Side-chain substitutions in a minibinder against a Stenotrophomonas helix-turn-helix protein

The starting design is a 92-residue minibinder that the modelling cannot place reliably on its target, a helix-turn-helix domain-containing protein from Stenotrophomonas. All structures and binding effects described here are computed, and none is measured.

Target sequence: MPQPKTPATVYGKRLRSARVAKGWTQAQLAERIGMVDSVSGATRVSRYETGTHDPDPATAEALAEALGLPVAYFHATSDVLAEIILVVSQLPASKQRAALERIRELSPKKKEGMTQWD

Starting design: SKKKDKKKIEKVLKKAKKLLEKKLKESGDPNAEKYLKAFEALQKEVKNIDDPKKIQQLIDNKLKEYKKQGFKAKIIVIFSSVQDAVEKIISQ

Structure prediction before any mutation:
């Protein structure tokens, strides 16, 4: 069996990870977003995943909607940031606000005295 | 042949309409009638054009127009997919 091509871009890596997590083939994802031909649709999804071609804004939005993730997830350059976006996006708004407050407590902007080399 | 290409294009449009209807039924979109009317108008225009390259240009122009009108992404993807399928048919 030929090996699928490895993603060369952050977007492609995130797209493949999200699709695989859903248990969908490339053809199934293409069909889900409304592509009329499953063979050419699978090829298009493959090209997005490998970074050979970028989806236009409408396609990127449709992919994000089908996978249940915010568009921002697909552009997270670190795996940790992507996971934070994924987890937080599944929370109700009140818990998102609570998570934000907790994250702000980790911020070094509360570190006084060291911005001026005192 | 041009006649064979046109028949293939009309088949693609028929498939795309079924997908559009399914998507609109699933979402309950308040603009469903607008999108369906736009697609049916496209089918009527295509019927009157024999040249597949002119059909391709018509589809290209309609897609630009629908993006300007703010058609939802799920609808734009269907039209864009038709555009890609038509390009493939003509280039064979």
């Amino acid at each position: 069996m030929p090996q699928p091509k490895t993603p060369a871009t952050v977007y492609g890596k995130r797209l493949r990870s999200a699709r695989v997590a859903k248990g969908w083939t490339q053809a199934q994802l293409a069909e889900r977003i409304g592509m009329v031909d499953s063979v050419s649709g699978a090829t298009r999804v493959s090209r997005y995943e490998t970074g050979t071609h970028d989806p236009d804004p409408a396609t990127a939005e449709a992919l994000a909607e089908a996978l249940g993730l915010p568009v921002a997830y697909f552009h997270a350059t670190s795996d940790v940031l992507a996971e934070i976006i994924l987890v937080v996006s599944q929370l109700p708004a009140s818990k998102q606000r609570a998570a934000l407050e907790r994250i702000r407590e980790l911020s070094p902007k509360k570190k006084e005295g060291m911005t001026q080399w005192d | 042949s041009k006649k064979k290409d046109k028949k293939k294009i009309e088949k693609v449009l028929k498939k795309a309409k079924k997908l559009l209807e399914k998507k609109l039924k699933e979402s309950g979109d308040p603009n469903a009638e607008k999108y369906l009317k736009a697609f049916e108008a496209l089918q009527k225009e295509v019927k009157n054009i024999d040249d597949p390259k002119k059909i391709q240009q018509l589809i290209d122009n309609k897609l630009k127009e629908y993006k300007k009108q703010g058609f939802k992404a799920k609808i734009i993807v269907i039209f864009s997919s038709v555009q890609d399928a038509v390009e493939k048919i003509i280039s064979q």

Each variant is built on the running best, initially the starting design. Substitutions always refer to binder residues.

Variant 1. Lys22Arg and Lys23Leu alter neighboring lysines in helix 1, neither with definable contacts. The variant is predicted to bind far more tightly and becomes the running best. Arg22 forms a salt bridge with target Glu31, and Leu23 rests against target Arg32. Charge pairing and the removal of a positive charge beside Arg32 may both help.

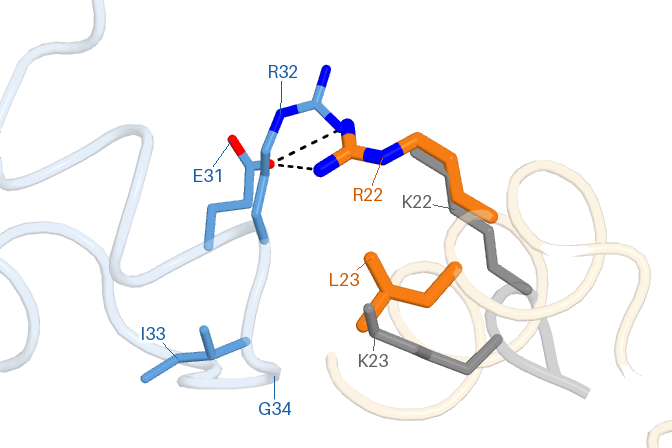
Lys22Arg and Lys23Leu near target Glu31, Arg32, Ile33 and Gly34, with old side chains gray, new ones orange and target residues blue. Throughout, dashed lines are the polar contacts of just the one model drawn; the text follows the consensus of the predictions, so the two can differ.

Variant 2. Leu19Tyr replaces a helix 1 leucine lying against target Glu31, Gly34 and Val36. This variant is a far weaker predicted binder and is dropped. It has no reliable placement, suggesting that the larger, more polar ring does not fit where leucine approaches the target backbone.

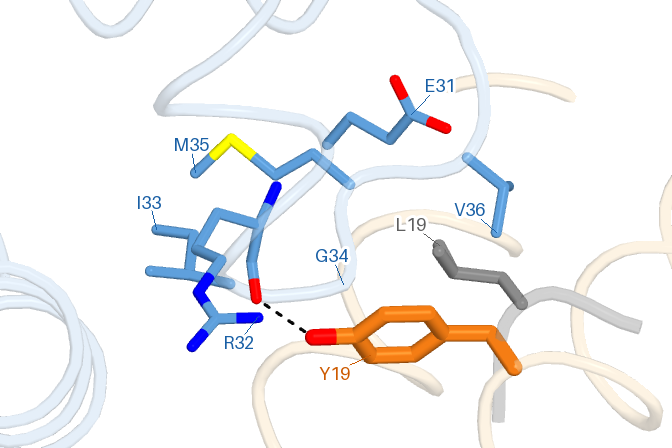
Leu19Tyr beside target residues Glu31 through Val36.

Variant 3. Val77Ile and Ser81Gly change helix 4, where Val77 contacts target Ile33, Gly34 and Thr59, and Ser81 meets target Met35 and Val36, hydrogen bonding to the latter's backbone. Together they shift predicted binding very unfavorably and are not kept. The binding mode becomes uncertain. Crowding at 77, loss of the serine hydroxyl, or both could be responsible.

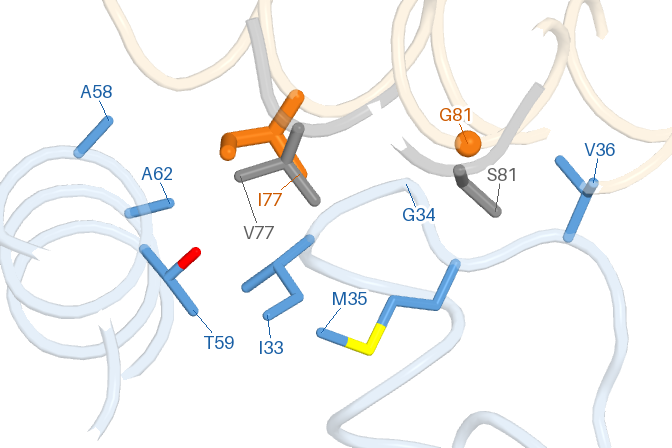
Val77Ile and Ser81Gly with target Ile33, Gly34, Met35, Val36 and Thr59.

Variant 4. Ile78Val shortens a side chain touching target Gly34, while Ser81Asn replaces the serine bonded to the target's Val36 backbone. The variant is modelled to bind far less tightly and is set aside. No dependable arrangement emerges. Asparagine can hydrogen bond, but may be too large to reproduce serine's geometry.

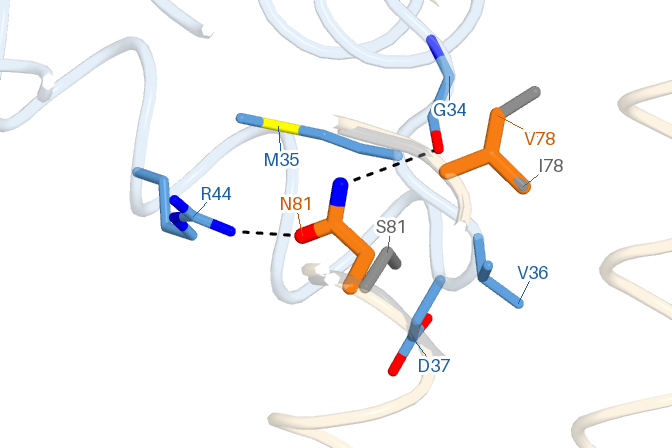
Ile78Val and Ser81Asn near target Gly34, Met35, Val36 and Asp37.

Variant 5. Ile78Val alone trims the residue over target Gly34. The result is a stronger predicted binder and the new running best. Val78 keeps that contact, although binder Glu26 loses a salt bridge with target Arg32. The shorter side chain may let helix 4 seat more comfortably. This result also implicates Asn81 in the decline of variant 4.

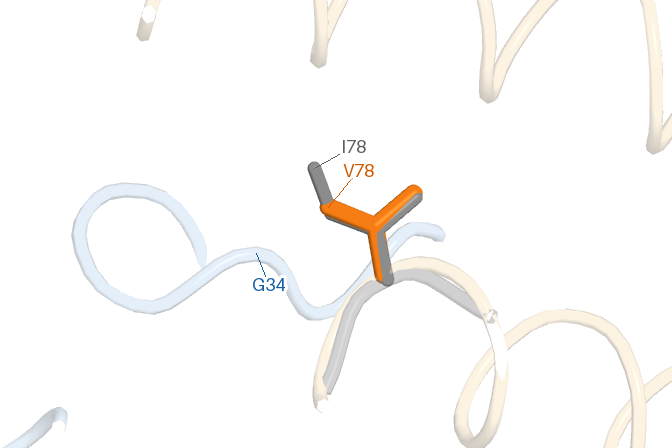
Ile78Val beside target Gly34.

Variant 6. Lys74Arg replaces a lysine grazing target Ile33, Gly34 and Ala62, and Asp84Arg reverses a charge paired with target Arg44. The pair shifts computed binding favorably and is carried forward. Arg74 contacts target Ile33 and Ala62 and forms a salt bridge with target Glu65, while Arg84 lies against Arg44 despite their like charges. Arginines can stack, which may offset the repulsion, but neither substitution can be credited separately.

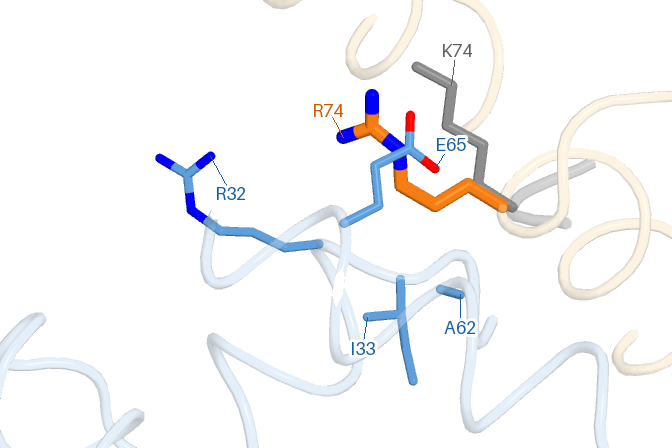
Lys74Arg with target Arg32, Ile33, Ala62 and Glu65.

Variant 7. Glu21Lys reverses the charge of a helix 1 residue with no persistent target contact. The variant is predicted to bind about as tightly as the running best, which stands. Lys21 also stays clear of the target, which probably explains the indifference to charge.

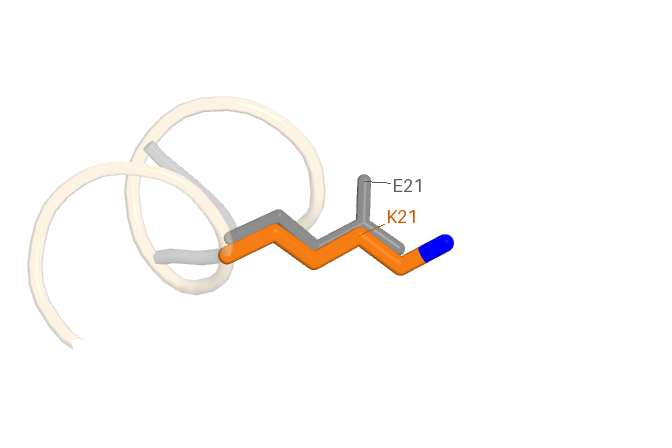
Glu21Lys, with no target residue close enough to be drawn.

Variant 8. Ala85Leu enlarges a helix 4 residue that makes no lasting contact with the target. This variant is a stronger modelled binder and becomes the running best. Leu85 reaches target Val36 and Asp37, plausibly burying loop surface that alanine is too short to cover.

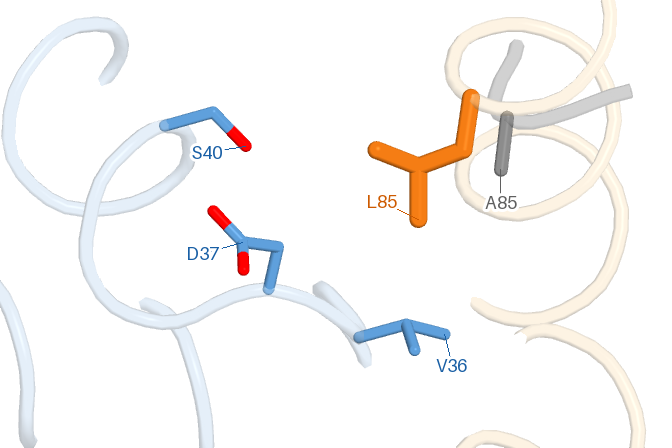
Ala85Leu near target Val36, Asp37 and Ser40.

Variant 9. Ser81Gly removes the side chain at target Met35 and Val36, and Arg84Asp restores aspartate where arginine meets target Arg44. Predicted binding falls sharply, and both are discarded. Neither new residue holds a target contact. Binder Val77 gains target Met35, but binder Lys15 loses its salt bridge with target Asp37, and binder Ala73 leaves target Ala58. Loss of the serine hydrogen bond may loosen the interface, though its share is not isolated.

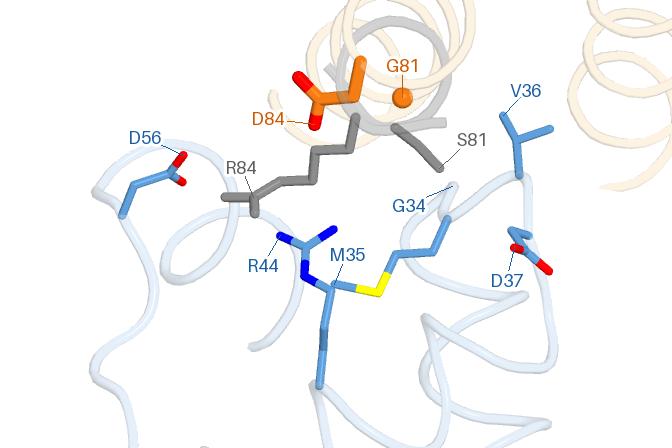
Ser81Gly and Arg84Asp with target Met35, Val36, Asp37 and Arg44.

Variant 10. Ser81Trp puts a large aromatic ring in place of the serine hydrogen bonded to target Val36. The variant is expected to bind far less tightly and is not retained. It finds no well-defined position, most likely because there is too little room against the target loop.

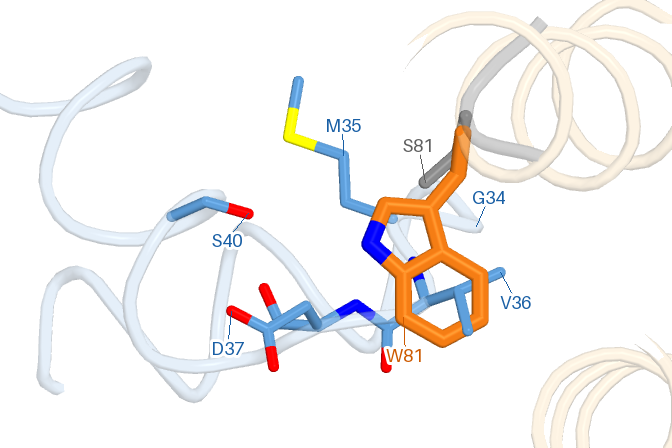
Ser81Trp laid onto the earlier design's pose, beside target Gly34, Met35, Val36 and Asp37.

Variant 11. Glu26Tyr replaces a helix 1 glutamate that now only brushes target Arg32. The variant is about equally effective as a predicted binder, so the running best is unchanged. Tyr26 makes no sustained contact, and the position appears peripheral.

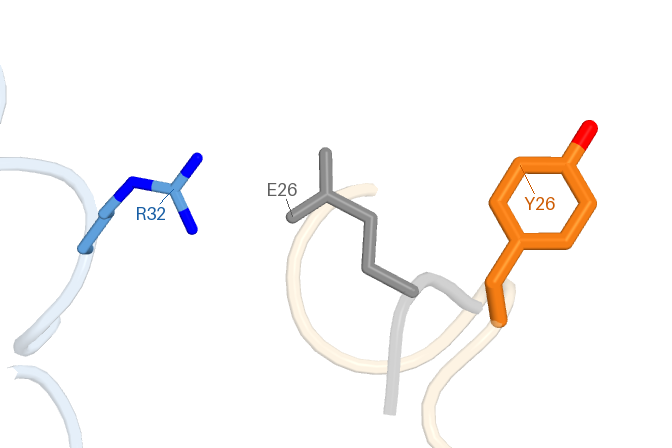
Glu26Tyr near target Arg32.

Variant 12. Lys15Arg alters a helix 1 residue that touches target Val36 and pairs with target Asp37, and Arg74Lys alters one that now rests mainly on target Ile33. They leave computed binding about where it was and are not adopted. Arg15 keeps the contact and salt bridge, while Lys74 skims target Ile33, Gly34 and Ala62. Either basic residue seems acceptable at both positions, unless opposing effects cancel.

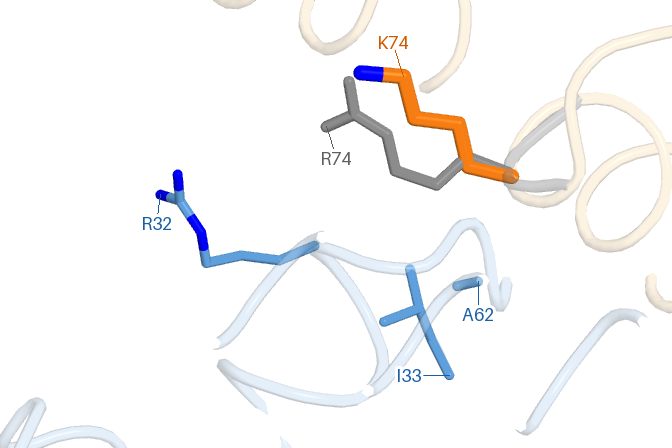
Arg74Lys with target Arg32, Ile33 and Ala62.

Variant 13. Arg74Lys, at target Ile33, is combined with Ser81Glu, at target Met35 and Val36. The variant is predicted to bind far less tightly and is dropped. Lys74 and Glu81 keep those neighbors, but position 81 trades its backbone hydrogen bond for a salt bridge with target Arg44. Binder Arg84 gains a hydrogen bond to target Ser40, and binder Leu85 loses target Asp37. Since variant 12 tolerates Lys74, the longer, charged Glu81 is the likelier cause.

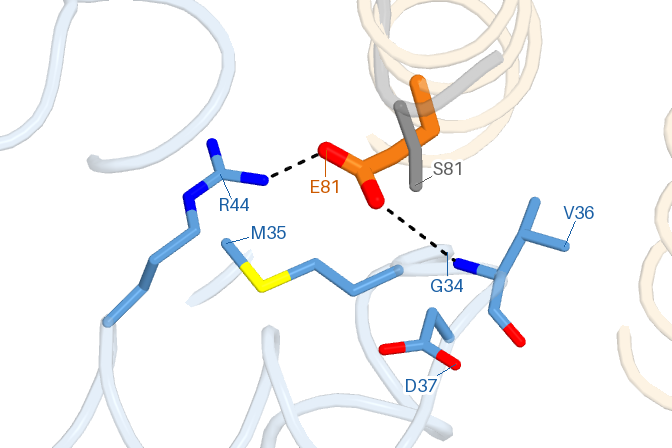
Ser81Glu with target Met35, Val36, Asp37 and Arg44.

Variant 14. Val77Met lengthens a side chain now seated among target Ile33, Gly34, Ala58 and Thr59. This is a weaker predicted binder and is not kept. Met77 gains target Met35 but loses Ala58, as do binder Ala73 and Ile76. Binder Ala73 and Arg74 engage target Glu65, while the salt bridge from binder Lys15 to target Asp37 breaks. The longer side chain appears to displace the binder.

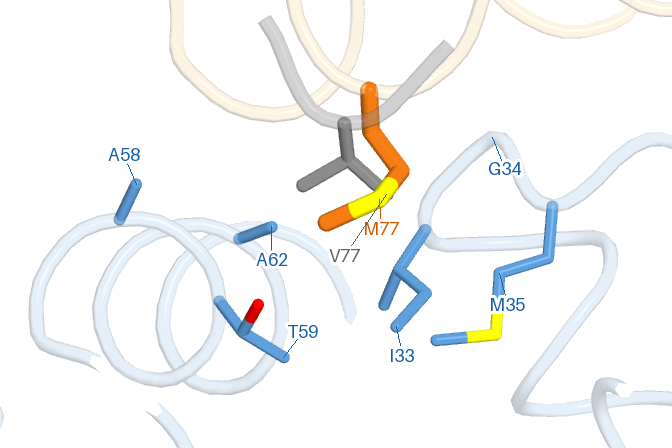
Val77Met among target Ile33, Gly34, Met35, Ala58 and Thr59.

Variant 15. Arg22Leu replaces an arginine that by now only lightly touches target Glu31. It shifts modelled binding unfavorably, and Arg22 stays. Leu22 has no consistent target contact. Electrostatic attraction to Glu31 may matter even without close packing.

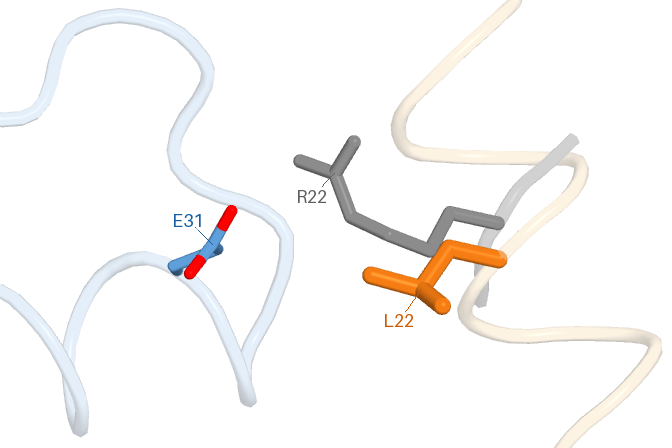
Arg22Leu near target Glu31.

Variant 16. Ala73Lys introduces a long, charged side chain where helix 4 meets target Ala58, Glu61 and Ala62. The variant is computed to bind far less tightly and is set aside. Lys73 touches Ala58 and Glu61 but loses Ala62 and forms no salt bridge. The helices probably approach too closely here to accommodate lysine.

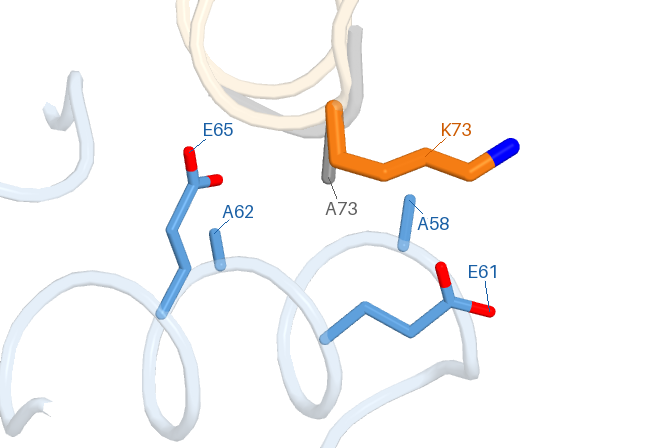
Ala73Lys with target Ala58, Glu61, Ala62 and Glu65.

Variant 17. Val78Tyr enlarges the residue over target Gly34, and Arg84Asn replaces the arginine against target Arg44. The variant is a far weaker predicted binder and is discarded. Tyr78 adds target Val36, while Asn84 is out of regular contact. Binder Val77 loses Gly34, and binder Lys15 loses its pairing with target Asp37. The ring may wedge the surfaces apart, but losing Arg84 could also contribute.

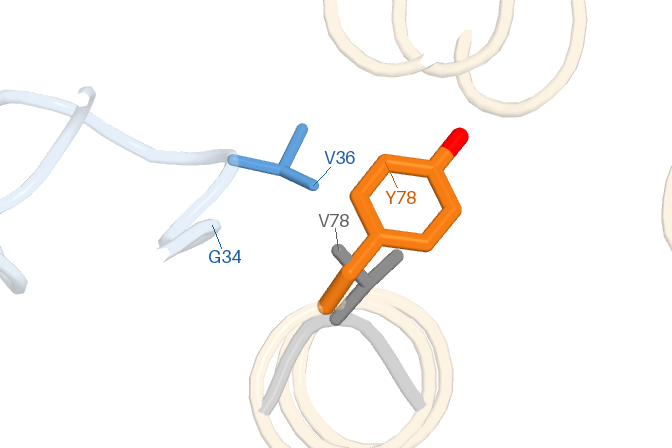
Val78Tyr beside target Gly34 and Val36.

Variant 18. Ala73Thr changes the residue against target Ala58, Glu61 and Ala62, and Val82Leu changes one in marginal contact with target Val36. Together they shift predicted binding strongly downward and are not retained. Thr73 keeps its neighbors and hydrogen bonds to Glu61, Leu82 remains marginal, and binder Ile76 loses Ala58. Extra bulk at 73 would be consistent with variant 16, but an effect of Leu82 cannot be excluded.

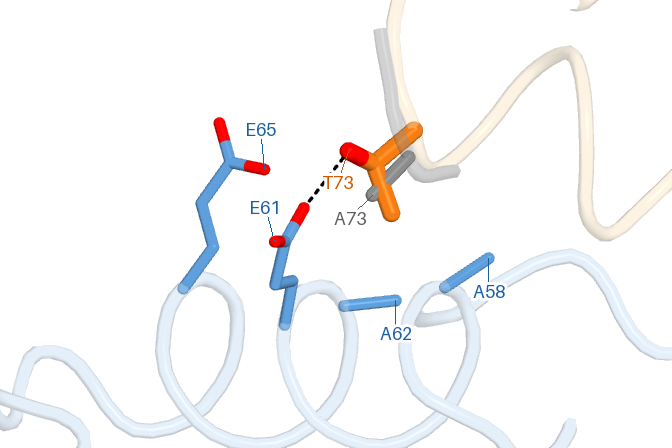
Ala73Thr with target Ala58, Glu61, Ala62 and Glu65.

The overall best is variant 8, carrying Lys22Arg, Lys23Leu, Lys74Arg, Ile78Val, Asp84Arg and Ala85Leu. It has a confidently modelled interface and is predicted to bind far better than the starting design.

Final design: SKKKDKKKIEKVLKKAKKLLERLLKESGDPNAEKYLKAFEALQKEVKNIDDPKKIQQLIDNKLKEYKKQGFKARIIVVFSSVQRLVEKIISQ

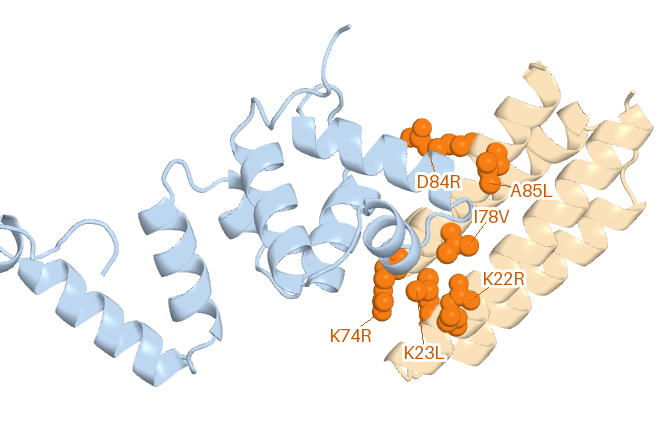
The whole final complex, with the target pale blue, the binder pale orange and side chains that differ from the start as orange spheres.

The predictions favor a binder whose helices 1 and 4 flank the target loop from Gly34 to Asp37, with helix 4 also lying along target Ala58 to Ala62. At the center they favor compact side chains: Ala73 against that target helix, Val77 between target Ile33 and Thr59, Val78 over target Gly34, and Ser81 hydrogen bonded to the target's Val36 backbone. Every variant replacing Ser81 is predicted to be far weaker.

Around this center, the favored design uses aliphatic residues: Ala16, Leu19 and Leu85 at target Val36, Leu23 at target Arg32, and Ile76 at target Ala58. It places a basic residue at 15 for target Asp37, Arg22 near target Glu31, and arginine or lysine at 74 beside target Ile33. Arg84 is accommodated next to target Arg44, although its own contribution is unresolved, and binder positions 21 and 26 appear permissive.

The predictions argue against an aromatic ring at 19, added bulk at 73, 77 or 78, and any of the tested replacements at 81. A new salt bridge or hydrogen bond does not appear to compensate for disturbing the close fit at these positions.